# Case Study: A Nanobody Against an Actinomycetota mRNA Interferase

The target is an mRNA interferase from Actinomycetota, possibly only one domain of it. The binder is a nanobody, a single antibody domain that reads its target mainly through three loops, CDR1 to CDR3. Numbering runs sequentially along each chain and does not follow antibody schemes.

Target sequence: MNPGTIWYAKPDPTVGREQTGRRPVLVVSSSDFARNIPDLVVAVPLTSRDRGLRHHISVVGDDTNLESETWALCEQVRAISRSRLDRMVGTVDRATLEAVRGVIATFLDL

Starting binder sequence: QVQLQESGGGLVQAGGSLRLSCTTSGLTNDYYILSWFRQAPGEEREFVGAIVALSDSTDYADSVKGRFTISRDNAKNTFYLQMNSLKTEDTAVYYCAARNINSRSSGKIYQYWGQGTQVTVSS

## The site

The target offered a helical face (R94, A95, T96, E98, A99, G102, V103, T106), neighbouring strands (H56, I57, S58, W71) and loops that included R54, V60, E69 and D93. Small, greasy surfaces therefore sat among charged ones.

In the starting design, Y31 and I33 of CDR1 rested on R54 and A95. In CDR2, V52, L54, S57 and D59 lay along the helix. In CDR3, I101 sat on I57 and A99, while R99, N102 and R104 supplied mostly polar contacts.

Structures and outcomes alike are model predictions, scored at the interface and never tested by experiment.

## I101R

The first candidate replaced I101, in CDR3. The isoleucine lay against the target's I57 and A99, and its backbone hydrogen-bonded with that of S58.

Under I101R, predicted affinity for the target went down sharply, and the starting design remained the running best. The model settled on no reliable placement for the new side chain. A long, charged arginine probably suits this small hydrophobic patch poorly.

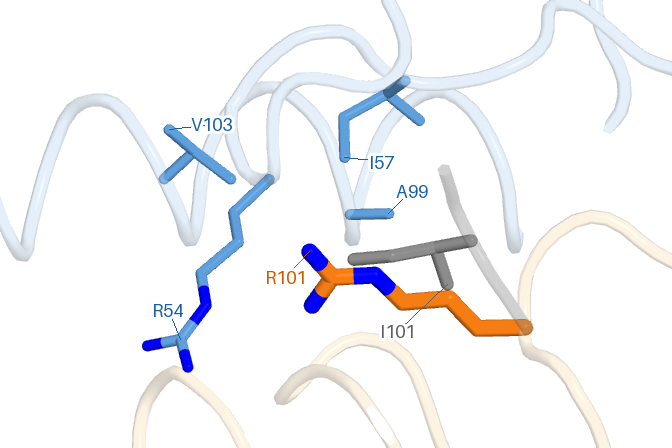
Close-up of I101R, with the old side chain in gray, the new one in orange and target residues R54, I57, A99 and V103 in blue. Only one of the repeated predictions is pictured each time, with dashes for its possible hydrogen bonds; the text counts only contacts that most of the models share.

## Y31K, R99K and G107Y

This candidate changed CDR1 and CDR3 together. Y31 covered R54; R99 lay on V60, formed a salt bridge with D93 and hydrogen-bonded to T96; G107 only grazed E69.

Modeling suggested that, upon these three substitutions, the binder lost much of its affinity for the target, so they were dropped. None of the new side chains was placed with confidence. Losing the broad aromatic surface at position 31 may have contributed, but the three effects cannot be separated.

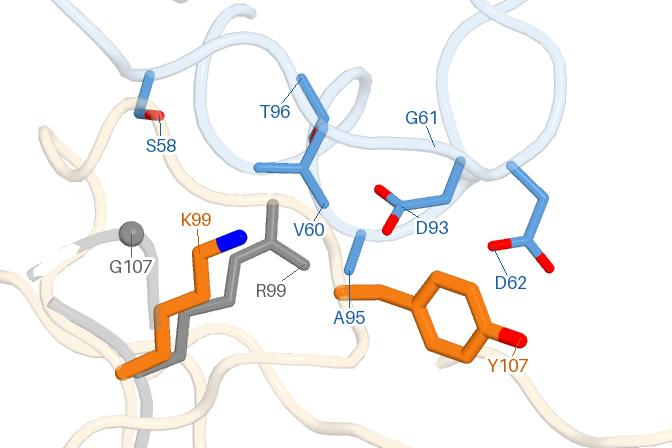
Close-up of R99K and G107Y, laid onto the earlier design's pose, near target residues V60, D93 and T96.

## N29D, Y31F and R104S

N29 grazed the target's R54, and Y31 rested on it. R104, in CDR3, hydrogen-bonded to S58 and to the backbone of V59, and lay against E69.

The predicted interaction between the target and this variant was essentially unaffected, and the running best stayed in place. D29 formed a salt bridge with R54, F31 kept the tyrosine's contact, and S104 hydrogen-bonded to E69. S103, through its backbone, and S106 added hydrogen bonds to S58 and E69. These gains may have offset the lost arginine contacts.

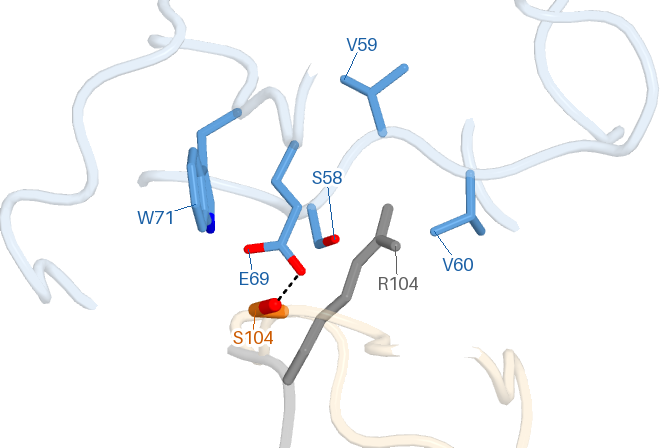
Close-up of R104S, with target residues S58, V59, V60, E69 and W71.

## Y31L, L54I and R99V

Here Y31 again began on R54 and R99 on V60, D93 and T96. L54, in CDR2, rested on the target's V103.

When Y31L, L54I and R99V were introduced into the running best, predicted binding declined severely, and the set was rejected. No dependable pose emerged for any of the three. Valine cannot reproduce arginine's charge or side-chain hydrogen bonds, which is one plausible reason among several.

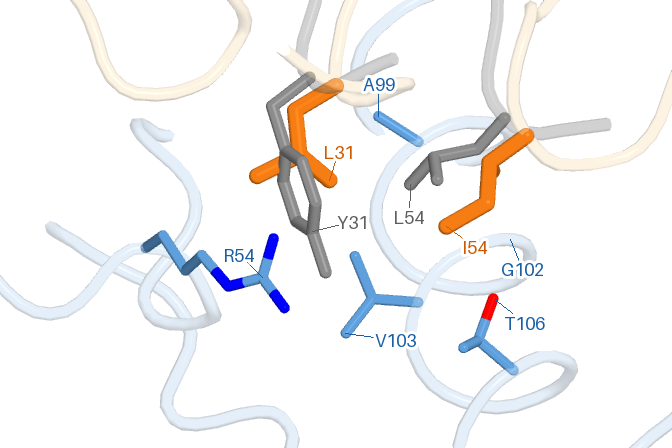
Close-up of L54I and Y31L, with target residues R54, A99, G102, V103 and T106.

## Y31H and L54Q

The next candidate exchanged the same tyrosine over R54 and the same leucine against V103 for more polar side chains.

Y31H with L54Q, applied to this binder, yielded a much looser predicted binder of the target, and neither was kept. Yet the contacts looked richer: H31 stayed on R54 and hydrogen-bonded to it, while Q54 touched G102 and hydrogen-bonded to its backbone and to T106. The contact list does not explain the drop. Placing a polar amide where leucine had met V103 may have carried a cost.

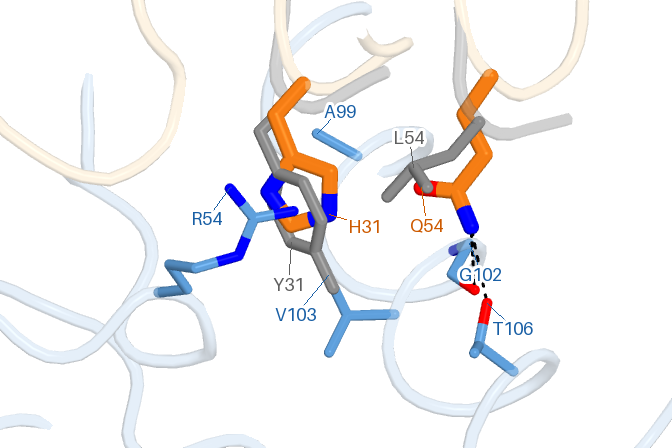
Close-up of L54Q and Y31H, with target residues R54, A99, G102, V103 and T106.

## V52Y and L54I

V52, in CDR2, sat against the target's E98 and A99, with L54 nearby on V103.

Under V52Y and L54I, predicted affinity for the target fell heavily, and the running best was unchanged. Neither side chain received a trustworthy position. Tyrosine is far larger than valine and may not have fitted against the helix, although this candidate alone could not clear L54I.

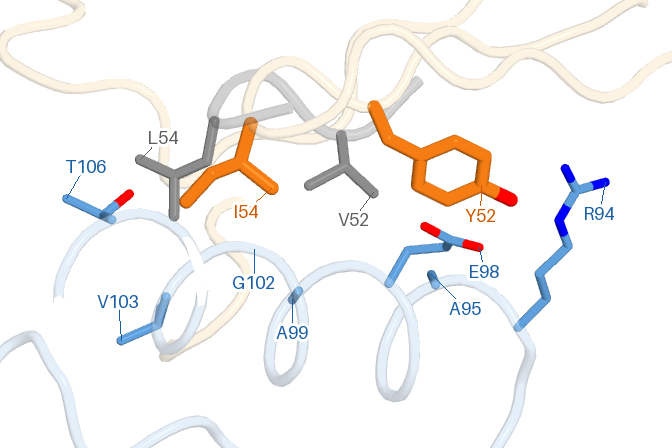
Close-up of V52Y and L54I, with target residues R94, A95, E98, A99, G102, V103 and T106.

## R99G and R104I

Both substitutions removed arginines from CDR3. R99 engaged V60, D93 and T96; R104 engaged S58, E69 and the backbone of V59.

Modeling suggested that, upon R99G and R104I, the binder lost a great deal of affinity for the target, and the pair was set aside. The variant's contacts could not be assigned confidently. Taking two positive charges away from a region containing D93 and E69 is a likely contributor, with no way to apportion the blame.

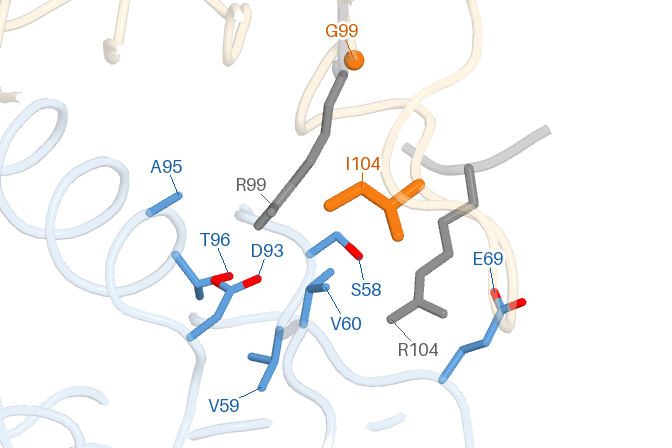
Close-up of R104I and R99G, laid onto the earlier design's pose, near target residues S58, V59, V60, E69, D93 and T96.

## I33P, S57G and D59E

I33 touched the target's A95, S57 hydrogen-bonded to E98 while lying against it, and D59 rested on R94.

The predicted interaction between the target and the I33P, S57G and D59E variant suffered badly, so none was carried forward. All three new residues lacked a reliable pose. Proline restricts the backbone and may have disturbed CDR1, but the other two substitutions remain possible causes.

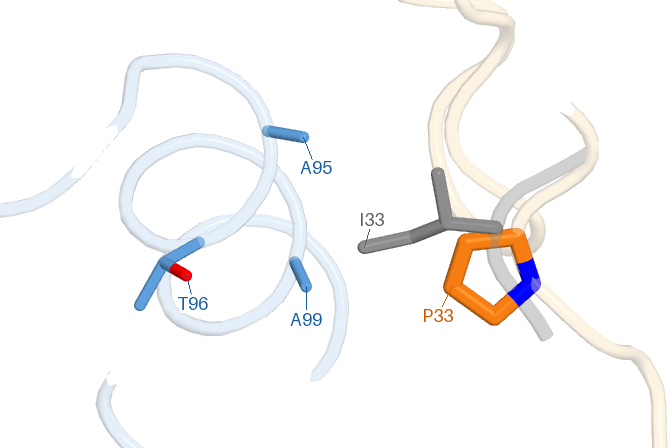
Close-up of I33P, laid onto the earlier design's pose, near target residues A95, T96 and A99.

## I101L

This candidate returned to the CDR3 isoleucine on I57 and A99, exchanging it for its isomer, leucine.

When I101L was introduced into the running best, predicted binding held about steady, and the isoleucine was retained. L101 kept both hydrophobic contacts and the backbone pairing with S58. Around it, R99 exchanged its salt bridge with D93 for a hydrogen bond to the backbone of S58, N102 shifted from the backbone of R54 to L53, and R104 lost its hydrogen bond to S58. Similar size and greasiness probably explain the tolerance.

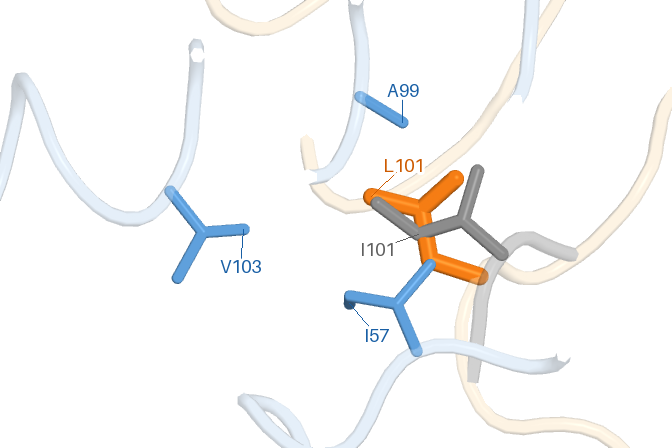
Close-up of I101L, with target residues I57, A99 and V103.

## R99G and I101V

R99 still bridged to D93, hydrogen-bonded to T96 and touched V60, while I101 occupied the patch formed by I57 and A99.

R99G with I101V, applied to this binder, yielded a far looser predicted binder of the target, and the pair was discarded. Neither position was modelled with confidence. Glycine has no side chain to replace any of arginine's contacts, which may be the larger loss, but valine's share was not isolated.

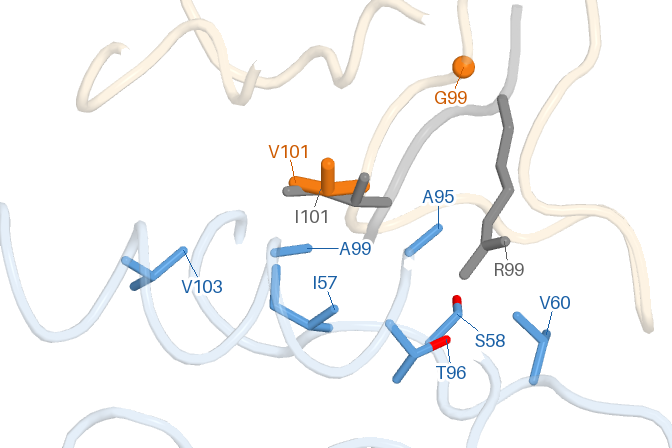
Close-up of I101V and R99G, with target residues I57, S58, V60, A95, T96, A99 and V103.

## R99M and N102L

R99 had the same three partners. N102 lay on the target's R54 and hydrogen-bonded to its backbone.

Under R99M and N102L, predicted affinity for the target dropped steeply, and the running best stood. The new residues had no dependable placement. Both substitutions exchanged polar side chains for hydrophobic ones that could not renew those hydrogen bonds, a plausible but shared cause.

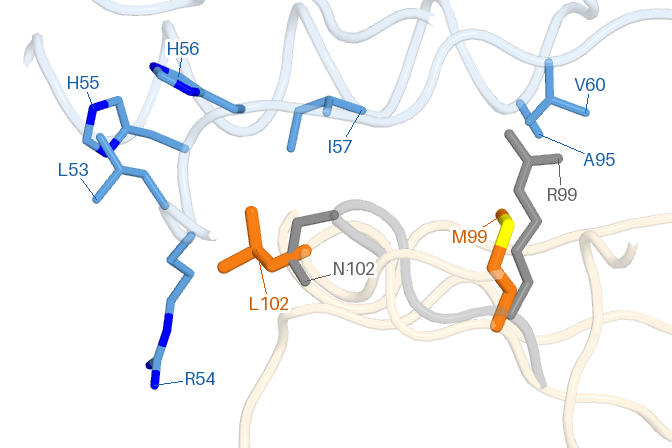
Close-up of N102L and R99M, laid onto the earlier design's pose, near target residues L53, R54, I57 and V60.

## N29D and S55N

N29, in CDR1, barely reached the target's R54. S55, in CDR2, had only slight contact with E98 and G102.

Modeling suggested that, upon N29D and S55N, the binder gained affinity for the target. Both were carried forward into a new running best. D29 formed a salt bridge with R54, N55 hydrogen-bonded to the backbone of E98, and V52 now also touched A95. The added charge pairing and hydrogen bond may account for the gain, though the two contributions were not separated.

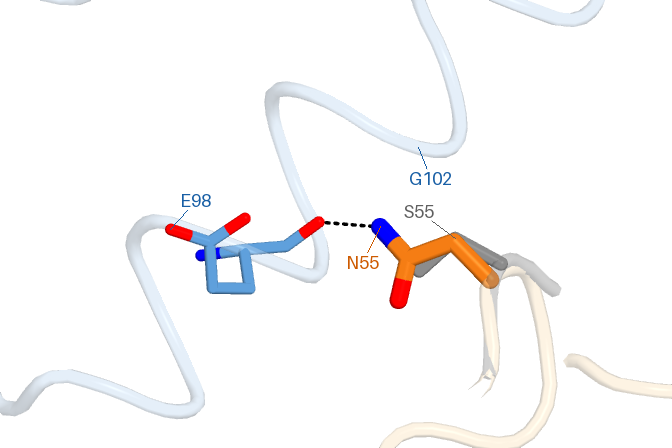
Close-up of S55N, with target residues E98 and G102.

## I109Y

I109, late in CDR3, rested on the target's V60.

The predicted interaction between the target and the I109Y variant suffered, a clear but not extreme loss, and I109 was kept. Y109 made no lasting contact with the target, although R104 gained a salt bridge with E69. Tyrosine's greater bulk may have been hard to accommodate here.

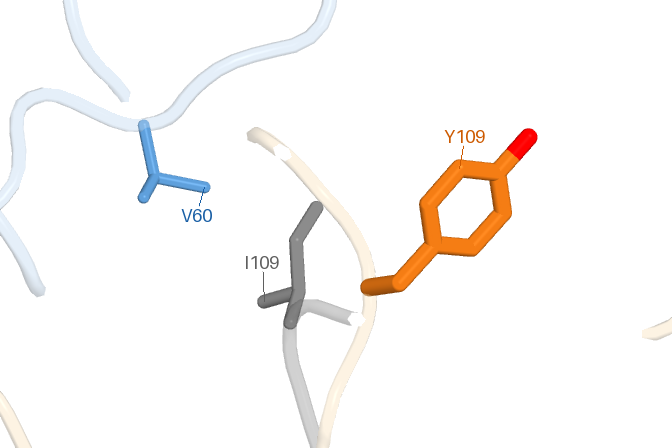
Close-up of I109Y, with target residue V60.

## D29Y and I101Q

D29 now held its salt bridge with R54, and I101 still covered I57 and A99.

When D29Y and I101Q were introduced into the running best, predicted binding declined drastically, and both were refused. Y29 merely brushed R54. Q101 kept its predecessor's listed contacts, but Y31 lost V103, and N102 exchanged its hydrogen bond to the backbone of R54 for one from its own backbone to W71. The lost charge pair may have mattered, as may a polar amide in a greasy patch.

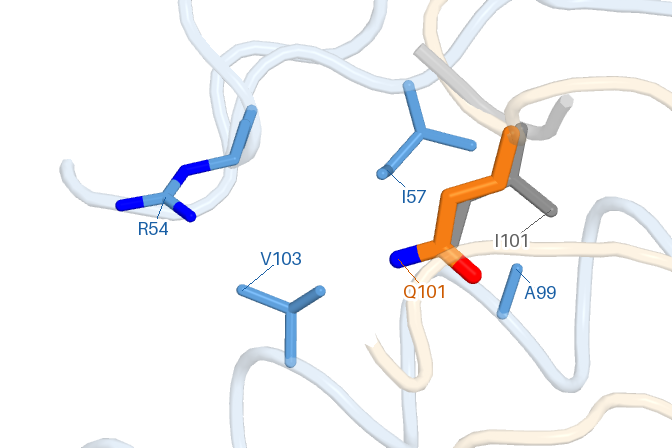
Close-up of I101Q, with target residues R54, I57, A99 and V103.

## Y31E, S57H and R99T

In the running best, Y31 touched both R54 and V103, S57 lay against E98, and R99 kept its contacts with V60, D93 and T96.

Y31E, S57H and R99T, applied to this binder, yielded a much looser predicted binder of the target, and all three were abandoned. The model could not place them reliably. Threonine is short and uncharged, so it could not replace R99's salt bridge, but the joint result leaves the cause open.

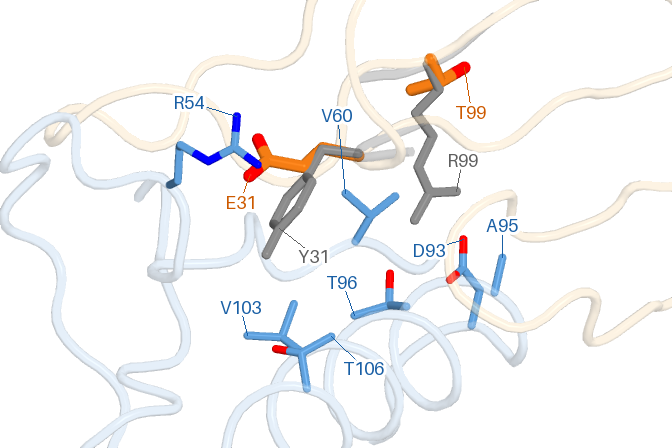
Close-up of R99T and Y31E, laid onto the earlier design's pose, near target residues R54, V60, D93, T96 and V103.

## N100R

N100, in CDR3, had no stable contact with the target.

Under N100R, predicted affinity for the target went up, and the substitution joined the running best. R100 itself only skimmed R54. Nearby, R99 gave up its salt bridge with D93 and hydrogen-bonded to the backbone of S58, while N102 moved its hydrogen bond from the backbone of R54 to that of L53 and lay against L53. These contacts do not clearly explain the gain.

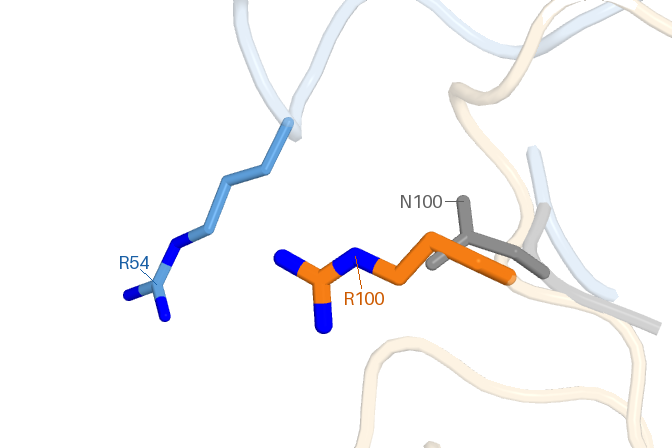
Close-up of N100R, with target residue R54.

## L54I

L54 now rested on the target's G102 and V103. This candidate tested isoleucine there alone.

Modeling suggested that, upon L54I, the binder roughly retained its affinity for the target, and leucine stayed. I54 kept both contacts and added T106. The two side chains are similar in size and hydrophobicity, which fits the result. It also makes L54I a less likely culprit in the earlier combinations, although the surrounding sequence had since changed.

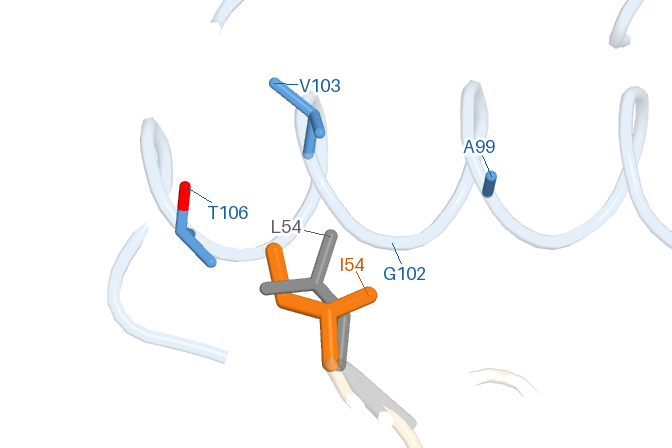
Close-up of L54I, with target residues A99, G102, V103 and T106.

## S57A, S103A and I109G

S57 lay against E98, S103 hydrogen-bonded to S58 through its backbone, and I109 rested on V60.

The predicted interaction between the target and the S57A, S103A and I109G variant benefited, and all three were adopted. A57 stayed on E98, and A103 kept the backbone hydrogen bond, which needs no serine hydroxyl. G109 lost steady contact, and S106 lost a hydrogen bond to E69. The contacts do not explain the gain, nor can it be assigned to one substitution.

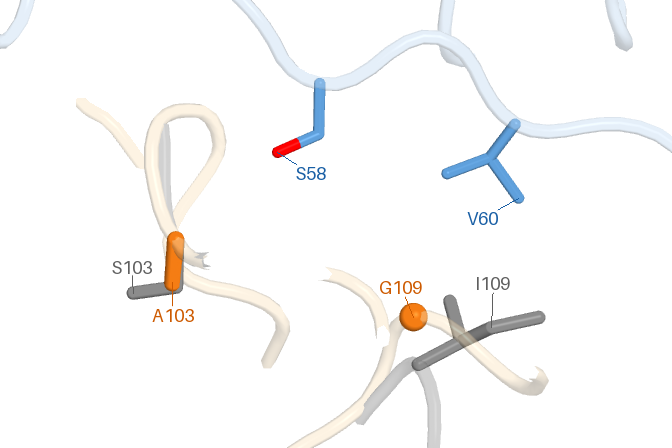
Close-up of S103A and I109G, with target residues S58 and V60.

## The final design

That candidate was the overall best, predicted to be far better than the start. It carried N29D, S55N, S57A, N100R, S103A and I109G.

Final binder sequence: QVQLQESGGGLVQAGGSLRLSCTTSGLTDDYYILSWFRQAPGEEREFVGAIVALNDATDYADSVKGRFTISRDNAKNTFYLQMNSLKTEDTAVYYCAARRINARSSGKGYQYWGQGTQVTVSS

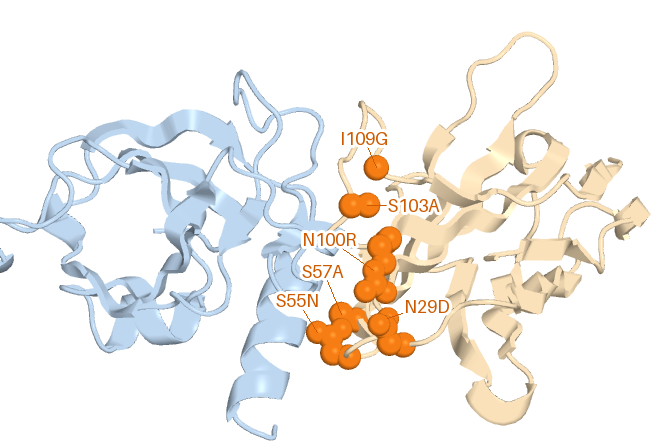
The whole final complex, with the target in pale blue, the binder in pale orange and the side chains that differ from the start as orange spheres.

## What this target wants from a binder

The predictions favored a hydrophobic residue at position 101, against the target's I57 and A99. Isoleucine and leucine scored alike, arginine alone was very damaging, and glutamine failed alongside D29Y. Leucine or isoleucine also served at 54, near G102 and V103. Glutamine there failed only in company with Y31H. At 52, valine suited the helix, whereas tyrosine looked too large.

At 31, the predictions favored an aromatic side chain over R54: tyrosine worked, and phenylalanine was tolerated in a neutral combination. Lysine, leucine, histidine and glutamate all appeared in failures, but never alone. Aspartate at 29 offered R54 a charge partner, and asparagine at 55 reached the backbone of E98. The two improved the design together.

Arginine at 99 is the safest choice. Every replacement, even lysine, belonged to a failed combination, so its importance is likely but not isolated. Its salt bridge with D93 seems dispensable, since N100R improved the prediction without it. The final arginine still touched V60 and hydrogen-bonded to T96 and to the backbone of S58. N102 is also worth keeping, with the caution that its only replacement came with R99M.

Elsewhere, small residues sufficed. Alanine at 57 and 103 and glycine at 109 were accepted together, whereas tyrosine at 109 was unfavorable. For this target, the predictions favor greasy side chains on the small hydrophobic patches, an acid near R54 and arginine at 99. They advise against polar or charged groups at 101 and against added bulk at 52 and 109.